The surface to be covered is a patch of loops and helices, with both charged and nonpolar side chains, on a TrfB transcriptional repressor domain-containing protein from Gammaproteobacteria. The binder is a 125-residue nanobody, numbered sequentially rather than by an antibody scheme. Every structure and binding effect described here is computed, and none is measured.

Target sequence: MDILMARFNGVMKNGKDVPMDADDFDMLIQKVDRLTLKSLYAVRLVLVEKMNREDASDKTGLSMKGMQLALSKVARVRMGVRDDWIEVNTWAPPEMAAEFMRKLQEIE

Starting nanobody: QVQLQESGGGLVQPGGSLRLSCAASGFLGYVKTMGWFRQAPGKEREFVAASRIFSGRTNYADSVKGRFTISTDNAKNTVYLQMNSLNSGDTAVYYCAALVLLGAPVDTEDNYDYWGQGTQVTVSS

A model of the two together, with the target as the first chain:
């Protein structure tokens, strides 16, 4: 699994959001910058309580677009991606891609 | 990216003990959990134990709780599995695995991104 390929759609496997341990979630939200209370509640319902996105959207009033954005923001922190990093999704020669990945490994 | 190498397996008598080691190298800054799984002949690979690097919290399969202890030595990038009171049901290939997604269920092998080659543990009289 490449860290560059996973982040846009949230963290999903088999078409479902990968859930999150409650204690880890509570620690993580201290690192996620300035989500609204509605968004935090909605994300918690999906990740900790394992509610599907549609039901969580209905329960909280957060739109499906807002849900996707909030889950994406949480996903970046779950994967350790810094706020100033960008997603790169493109085709490249194999040797160039390998060198790029080696350079990423050098970052703390 | 992350390479895992298990060691410490072998043949042991019932009631005996072994300590498995897993040396990790490569891009370790993204690793959030280290886990141990095992696979007996003809069975599916099953969860044994995990240690969450961020919180220090550990999880164990019911079948090994109280007998096995997972620990880490961060200075050596090594995770250990101390196995005590071994019985024939513990005979398996033991795998070390690394999980990069914070908070993912640790007992689900599909969530683990990197795997070692395995080390054989055989418990026989």
């Amino acid at each position: 699994m490449d860290i560059l390929m996973a982040r846009f759609n949230g963290v999903m496997k088999n078409g479902k959001d990968v859930p999150m341990d409650a204690d880890d979630f509570d620690m993580l939200i201290q690192k996620v910058d300035r989500l609204t209370l509605k968004s935090l509640y909605a994300v918690r319902l999906v990740l900790v309580e394992k509610m599907n996105r549609e039901d969580a959207s209905d329960k909280t009033g957060l739109s499906m677009k807002g849900m996707q954005l909030a889950l994406s923001k949480v996903a970046r922190v779950r994967m350790g991606v810094r706020d100033d990093w960008i997603e790169v999704n493109t085709w490249a020669p194999p040797e160039m891609a390998a060198e790029f990945m080696r350079k990423l490994q050098e970052i703390e | 990216q992350v390479q895992l190498q298990e060691s410490g397996g072998g043949l042991v008598q019932p009631g005996g003990s072994l300590r498995l080691s897993c040396a990790a190298s490569g891009f370790l800054g993204y690793v959030k959990t280290m886990g141990w799984f095992r696979q007996a002949p003809g069975k599916e690979r099953e969860f044994v134990a995990a240690s969450r690097i961020f919180s220090g919290r550990t999880n164990y399969a019911d079948s090994v709780k109280g007998r096995f202890t997972i620990s880490t030595d961060n200075a050596k990038n090594t995770v250990y599995l101390q196995m005590n009171s071994l019985n024939s049901g513990d005979t398996a290939v033991y795998y070390c695995a690394a999980l990069v997604l914070l908070g993912a269920p640790v007992d689900t092998e599909d969530n683990y991104d990197y795997w070692g080659q395995g080390t054989q543990v055989t418990v026989s009289s």

Each round changes the baseline, meaning the best design so far, and is judged against it.

## Round 1: R52H and A104P

The binder takes R52H in CDR2 and A104P in CDR3. The starting design has no reliable placement on the target, so neither old residue has contacts to describe. The predicted verdict is a loss. The variant also lacks a reliable placement, leaving no structural explanation, and the baseline stays.

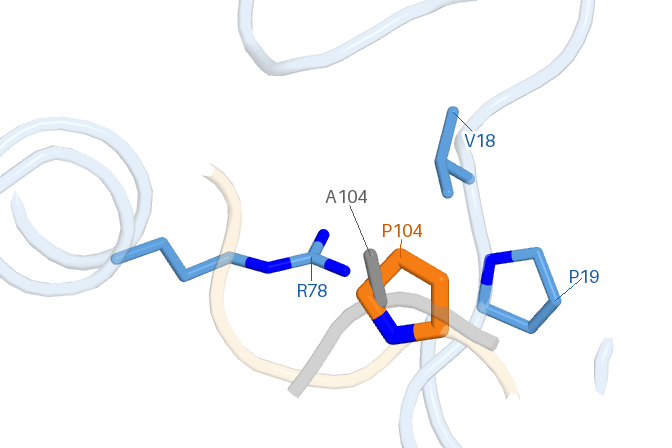
A104P near target Val18, Pro19 and Arg78, with the old side chain gray, the new one orange and target residues blue. Here and below, any dashes link polar atoms that lie close in one sampled model; only those that persist from model to model count as bonds in the text.

## Round 2: F27K and L101I

F27K in CDR1 is paired with L101I in CDR3, again with no established contacts for the old residues. Next to the baseline, this variant is predicted to bind far better, and both changes carry forward. Binder Ile101 packs against target Val11 and Met79, while binder Lys27 makes no consistent contact. Branched isoleucine may fit this nonpolar spot well, but the two effects cannot be separated.

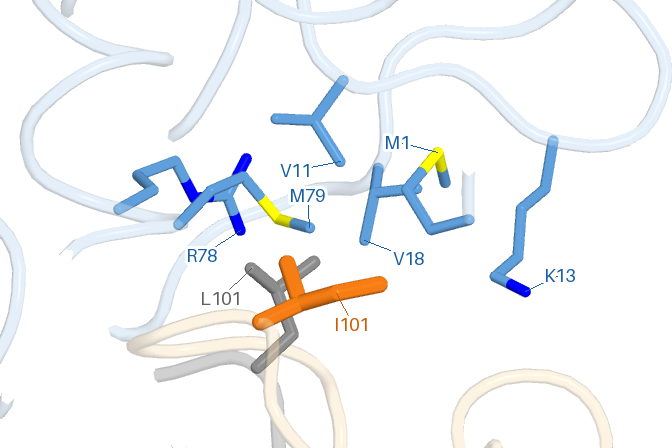
L101I with target Val11, Arg78, Met79 and their neighbors.

## Round 3: N111L

N111L replaces a CDR3 asparagine that only grazes target Lys13 and Val18. The change is classed as affinity-enhancing in the prediction and joins the baseline. Leucine packs against both residues, probably because valine and the hydrocarbon stem of lysine suit a nonpolar partner.

Elsewhere, binder Arg52 gains packing on target Asp21, and binder Ile101 on target Arg78. Binder Leu28 leaves target Glu108, and binder Lys32 loses its hold on target Arg78 and Arg82.

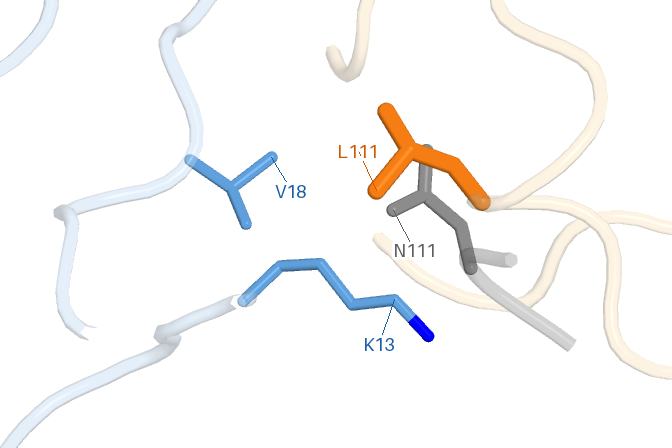
N111L beside target Lys13 and Val18.

## Round 4: L102V

L102V shortens a CDR3 leucine that packs on target Met20, Asp24, Leu28 and Arg78, and whose backbone hydrogen-bonds to Arg78. After the change, predicted affinity is about the same, so leucine stays. Valine keeps all but the Asp24 packing. A new backbone hydrogen bond from binder Gly103 to target Asp24, and packing of binder Lys32 on target Arg82, may compensate.

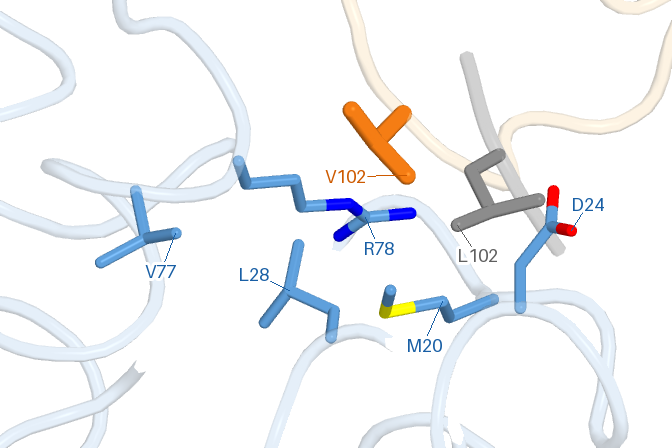
L102V among target Met20, Asp24, Leu28 and Arg78.

## Round 5: Y30E and K32L

Y30E and K32L alter CDR1, where Tyr30 packs on target Ile3 and Lys32 brushes target Arg78, Met79 and Gly80. The computed verdict is a large loss, and the pair is dropped. The variant has no dependable position on the target. Removing a positive charge and adding a negative one may be unfavorable against a surface with many aspartates, though either change could be responsible.

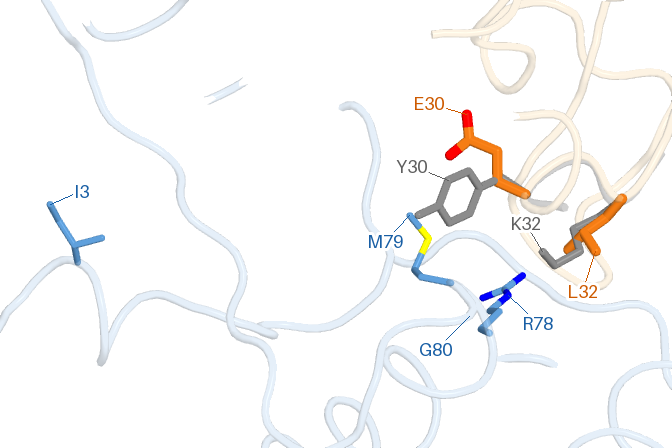
Y30E and K32L with target Ile3, Arg78, Met79 and Gly80.

## Round 6: K27V and I101Y

K27V replaces a lysine that, in the present baseline, hydrogen-bonds to the backbone of target Leu104 and Gln105 and packs on the latter. I101Y replaces the isoleucine lying on target Val11, Arg78 and Met79. The variant is expected to bind worse than the baseline and is set aside.

Binder Val27 finds no lasting partner. Binder Tyr101 trades target Arg78 for Met1, Lys13 and Val18, and binder Asp113 gains a salt bridge to target Lys13. However, binder Leu102 loses its bond to the target Arg78 backbone, and binder Arg52 its packing on target Asp21. The bulky ring may displace CDR3, although the missing lysine could also matter.

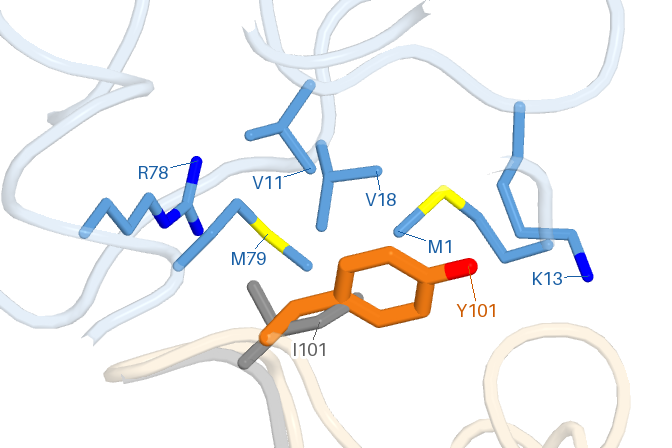
I101Y among target Met1, Val11, Lys13, Val18, Arg78 and Met79.

## Round 7: F54R and A104G

F54R replaces a CDR2 ring resting on target Met27, and A104G removes a methyl group just within reach of target Val18, Pro19 and Arg78. The prediction classes the pair as strongly affinity-reducing, and neither is kept. No convincing complex emerges. Glycine may loosen CDR3, or the lost ring may matter; this round cannot tell which.

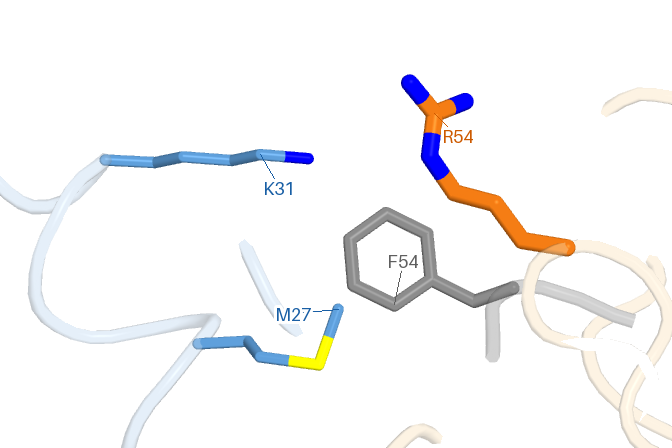
F54R near target Met27 and Lys31, with the variant laid onto the earlier design's pose.

## Round 8: K32M and L111E

K32M replaces the binder lysine at the edge of target Arg78, Met79 and Gly80, and L111E the leucine packed on target Lys13 and Val18. Afterward, predicted affinity is far lower, and the baseline stands. The variant cannot be placed with confidence. Glutamate could in principle pair with target Lys13, but it sacrifices the nonpolar surface that helped in round 3. Losing binder Lys32 may add to the cost.

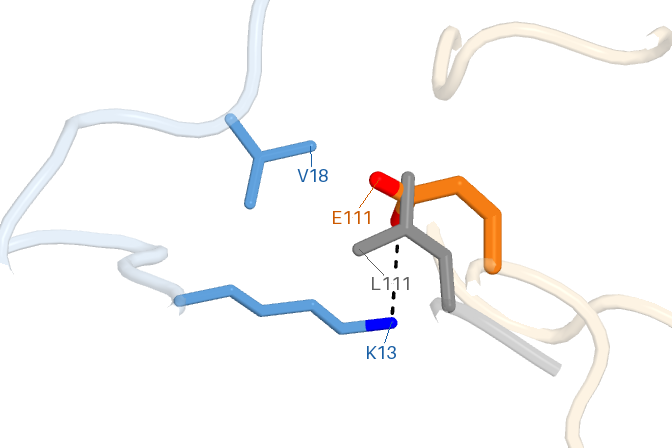
L111E beside target Lys13 and Val18.

## Round 9: R52W and R57S

R52W and R57S replace both CDR2 arginines. Arg52 packs on target Asp21 and forms a salt bridge with Asp24, while Arg57 forms salt bridges with both. The predicted verdict is a large loss, so the arginines remain. The modelled binder no longer settles in one place, plausibly because neither replacement supplies a charge to match the aspartates.

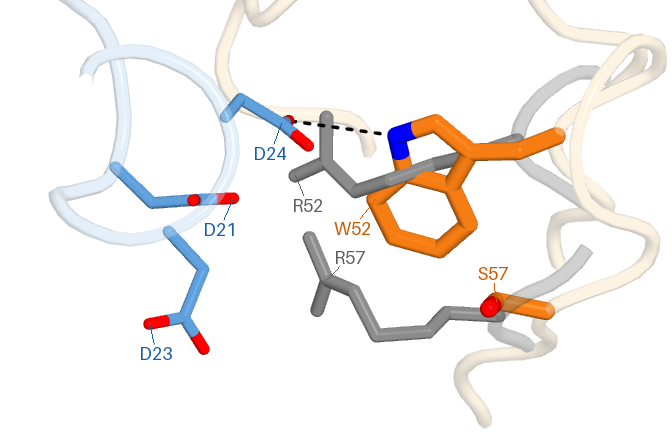
R52W and R57S facing target Asp21, Asp23 and Asp24.

## Round 10: Y30R and L102I

Y30R replaces the tyrosine on target Ile3, and L102I the leucine among target Met20, Asp24, Leu28 and Arg78. The variant is predicted to bind about as well as the baseline, which is retained.

Binder Arg30 hydrogen-bonds to the backbone of target Met79. Binder Ile102 keeps the backbone bonds but packs only on target Leu28 and Arg78. Binder Phe54 gains packing on target Asp24 and Leu28, and binder Ser55 a hydrogen bond to that aspartate, so gains and losses appear to balance.

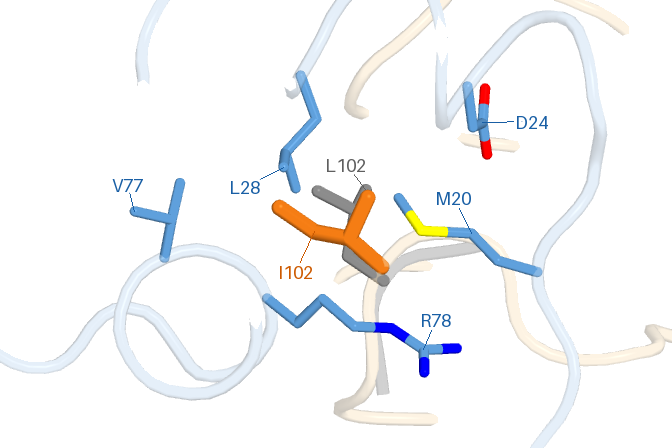
L102I among target Met20, Asp24, Leu28 and Arg78.

## Round 11: D113Y

D113Y changes a CDR3 aspartate with no regular target partner. It is classed as neutral for computed affinity and is not adopted. Tyrosine finds no partner either, suggesting that the position lies outside the working interface. Binder Ile101 loses its packing on target Arg78 at no evident cost.

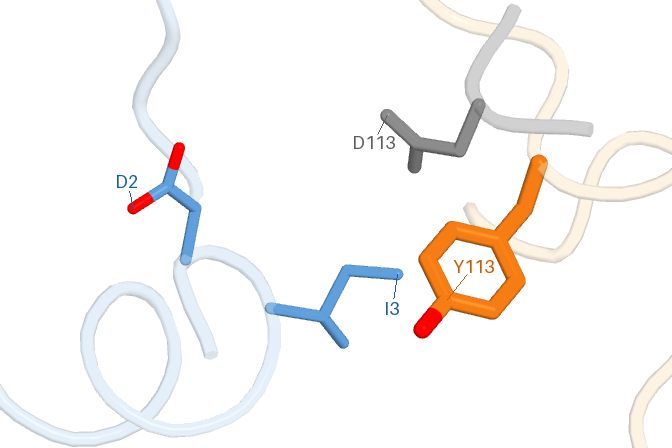
D113Y with target Asp2 and Ile3.

## Round 12: R57E and A104L

R57E reverses the charge that pairs with target Asp21 and Asp24, and A104L enlarges the alanine that skims target Val18, Pro19 and Arg78. After these changes, expected affinity is far lower, and both are discarded. No trustworthy binding geometry remains. Repulsion between glutamate and the aspartates is a likely cause, though leucine may also crowd CDR3.

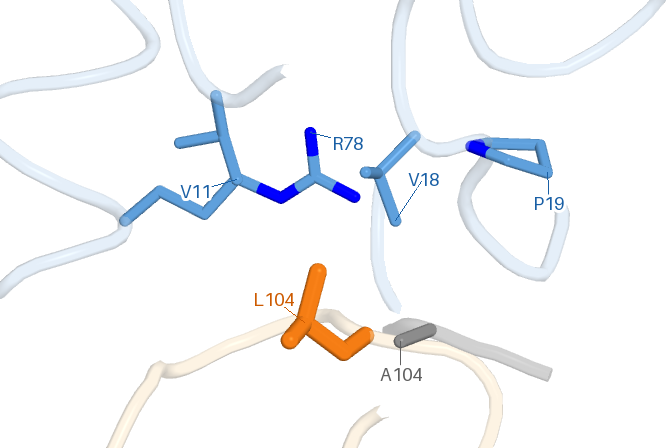
A104L near target Val11, Val18, Pro19 and Arg78.

## Round 13: R52F

R52F alone replaces the arginine that lies against target Asp21 and pairs with Asp24. The computed verdict is a large loss, and the baseline is unchanged. This one substitution leaves the binder without a reliable placement. Phenylalanine offers bulk but no charge or side-chain hydrogen bonds, so the aspartates probably need arginine's polar end.

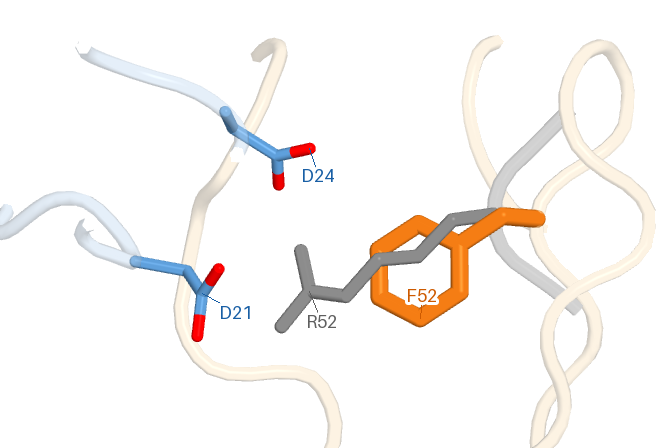
R52F facing target Asp21 and Asp24.

## Round 14: F54R and V100T

F54R again replaces the ring on target Met27, now with V100T at a CDR3 valine that lightly touches target Arg78 and Met79. The variant is predicted to bind better than the baseline, and both changes carry forward.

Binder Arg54 forms salt bridges with target Asp83 and Asp84 and packs on the latter, while Thr100 remains peripheral. The backbone of binder Val31 hydrogen-bonds to target Arg82, and binder Lys32 regains its contacts with target Arg78 and Arg82. Charge pairing is an appealing explanation, but F54R is never tested alone. The contrast with round 7 suggests that glycine hurt there, that threonine helps here, or both.

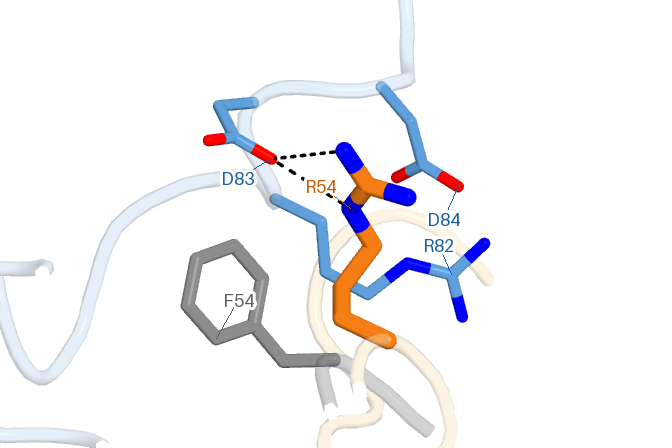
F54R near target Arg82, Asp83 and Asp84, with the old binder laid onto the variant's pose.

## Round 15: R54F and L102R

R54F reverts the arginine paired with target Asp83 and Asp84, and L102R replaces the leucine among target Met20, Asp24, Leu28 and Arg78. The pair is classed as strongly reducing predicted affinity and is rejected.

Binder Phe54 returns to target Met27, and binder Val31 and Lys32 lose their hydrogen bonds to target Arg82 and Arg78, respectively. Binder Arg102 gains a salt bridge with target Asp24, but loses Met20 and the bond to the Arg78 backbone, and comes close to the like charge of target Lys31. The new bridge apparently cannot repay all this.

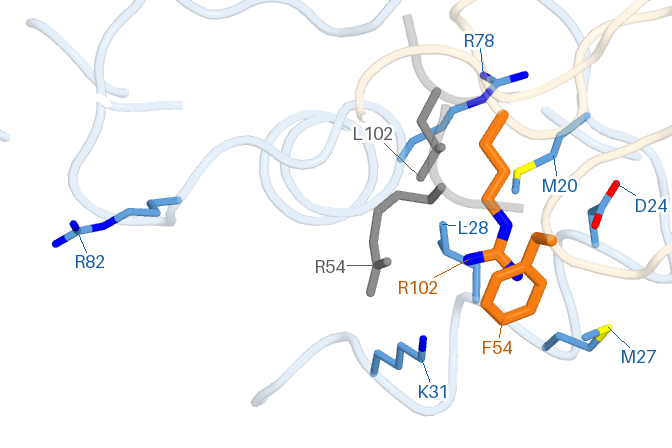
L102R and R54F with target Met20, Asp24, Met27, Leu28, Lys31 and Arg78.

## Round 16: R52F and L102Y

R52F removes the arginine on target Asp21 and Asp24, while L102Y replaces the leucine on target Met20, Asp24, Leu28 and Arg78. After the two changes, modelled affinity is far lower, and the baseline holds.

Binder Tyr102 keeps leucine's contacts, but binder Phe52 hardly reaches target Asp24. Hydrogen bonds from binder Lys32 and Gly103 to the backbone of target Arg78 and Asp21, respectively, disappear. Given round 13, R52F could account for the loss, leaving tyrosine's own effect uncertain.

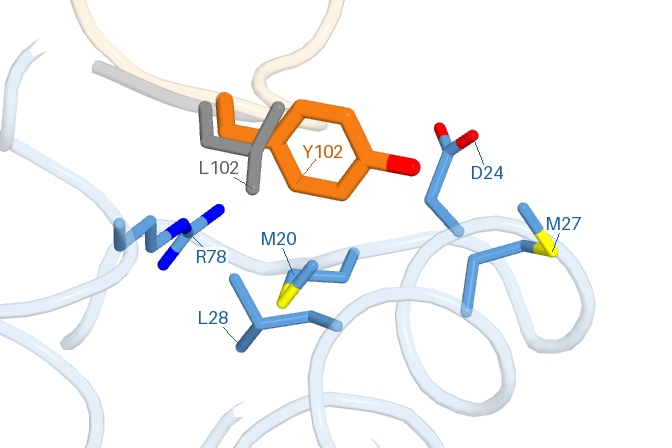
L102Y among target Met20, Asp24, Met27, Leu28 and Arg78.

## Round 17: I101V and L102M

I101V trims the isoleucine on target Val11, Arg78 and Met79, and L102M replaces its neighbor on target Met20, Asp24, Leu28 and Arg78. The predicted verdict is a large loss, and neither is kept.

Binder Val101 exchanges target Met79 for Met1, binder Met102 adds target Met27 to leucine's contacts, and binder Val31 loses its bond to target Arg82. These modest shifts do not readily explain so large a drop.

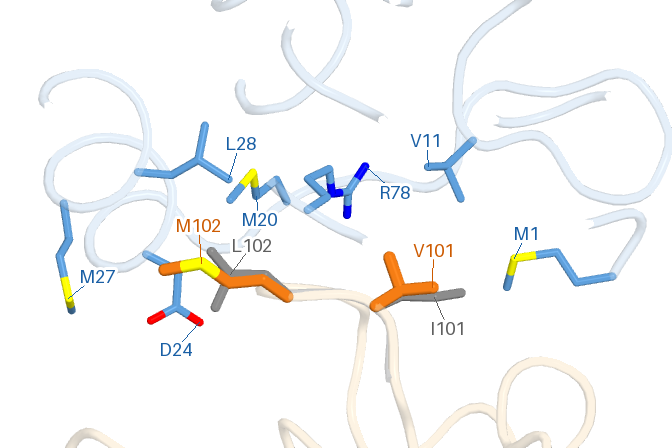
I101V and L102M with target Met1, Val11, Met20, Met27, Leu28 and Arg78.

## What the target favors

The best design comes from round 14 and carries F27K, F54R, V100T, L101I and N111L. It is predicted to bind far better than the start, with moderate confidence in the modelled interface.

Final nanobody: QVQLQESGGGLVQPGGSLRLSCAASGKLGYVKTMGWFRQAPGKEREFVAASRIRSGRTNYADSVKGRFTISTDNAKNTVYLQMNSLNSGDTAVYYCAALTILGAPVDTEDLYDYWGQGTQVTVSS

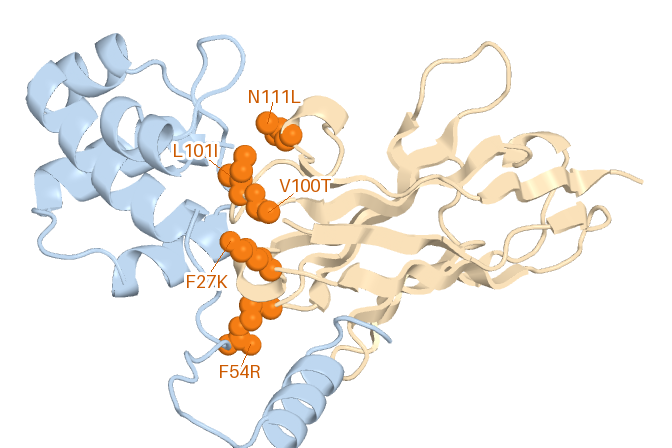
The whole final complex, with the target pale blue, the binder pale orange and side chains that differ from the start as orange spheres.

The predictions favor positive charge in CDR2: binder Arg52 and Arg57 against target Asp21 and Asp24, and binder Arg54 against target Asp83 and Asp84. The evidence is most direct for Arg52.

In CDR3 they favor aliphatic side chains: Ile101 on target Val11, Arg78 and Met79, Leu102 on target Met20 and Leu28, and Leu111 on target Lys13 and Val18. Valine or isoleucine is also tolerated at binder position 102. The backbones of binder Leu102 and Gly103 bond to target Arg78 and Asp21, respectively, while CDR1 residues 29 to 32 follow the target from Arg78 to Arg82.

The predictions argue against an aromatic residue at binder position 52. More tentatively, since these changes come only in pairs, they discourage acidic residues at binder positions 30, 57 and 111, arginine at 102, and replacing Lys32, Ile101 or Ala104.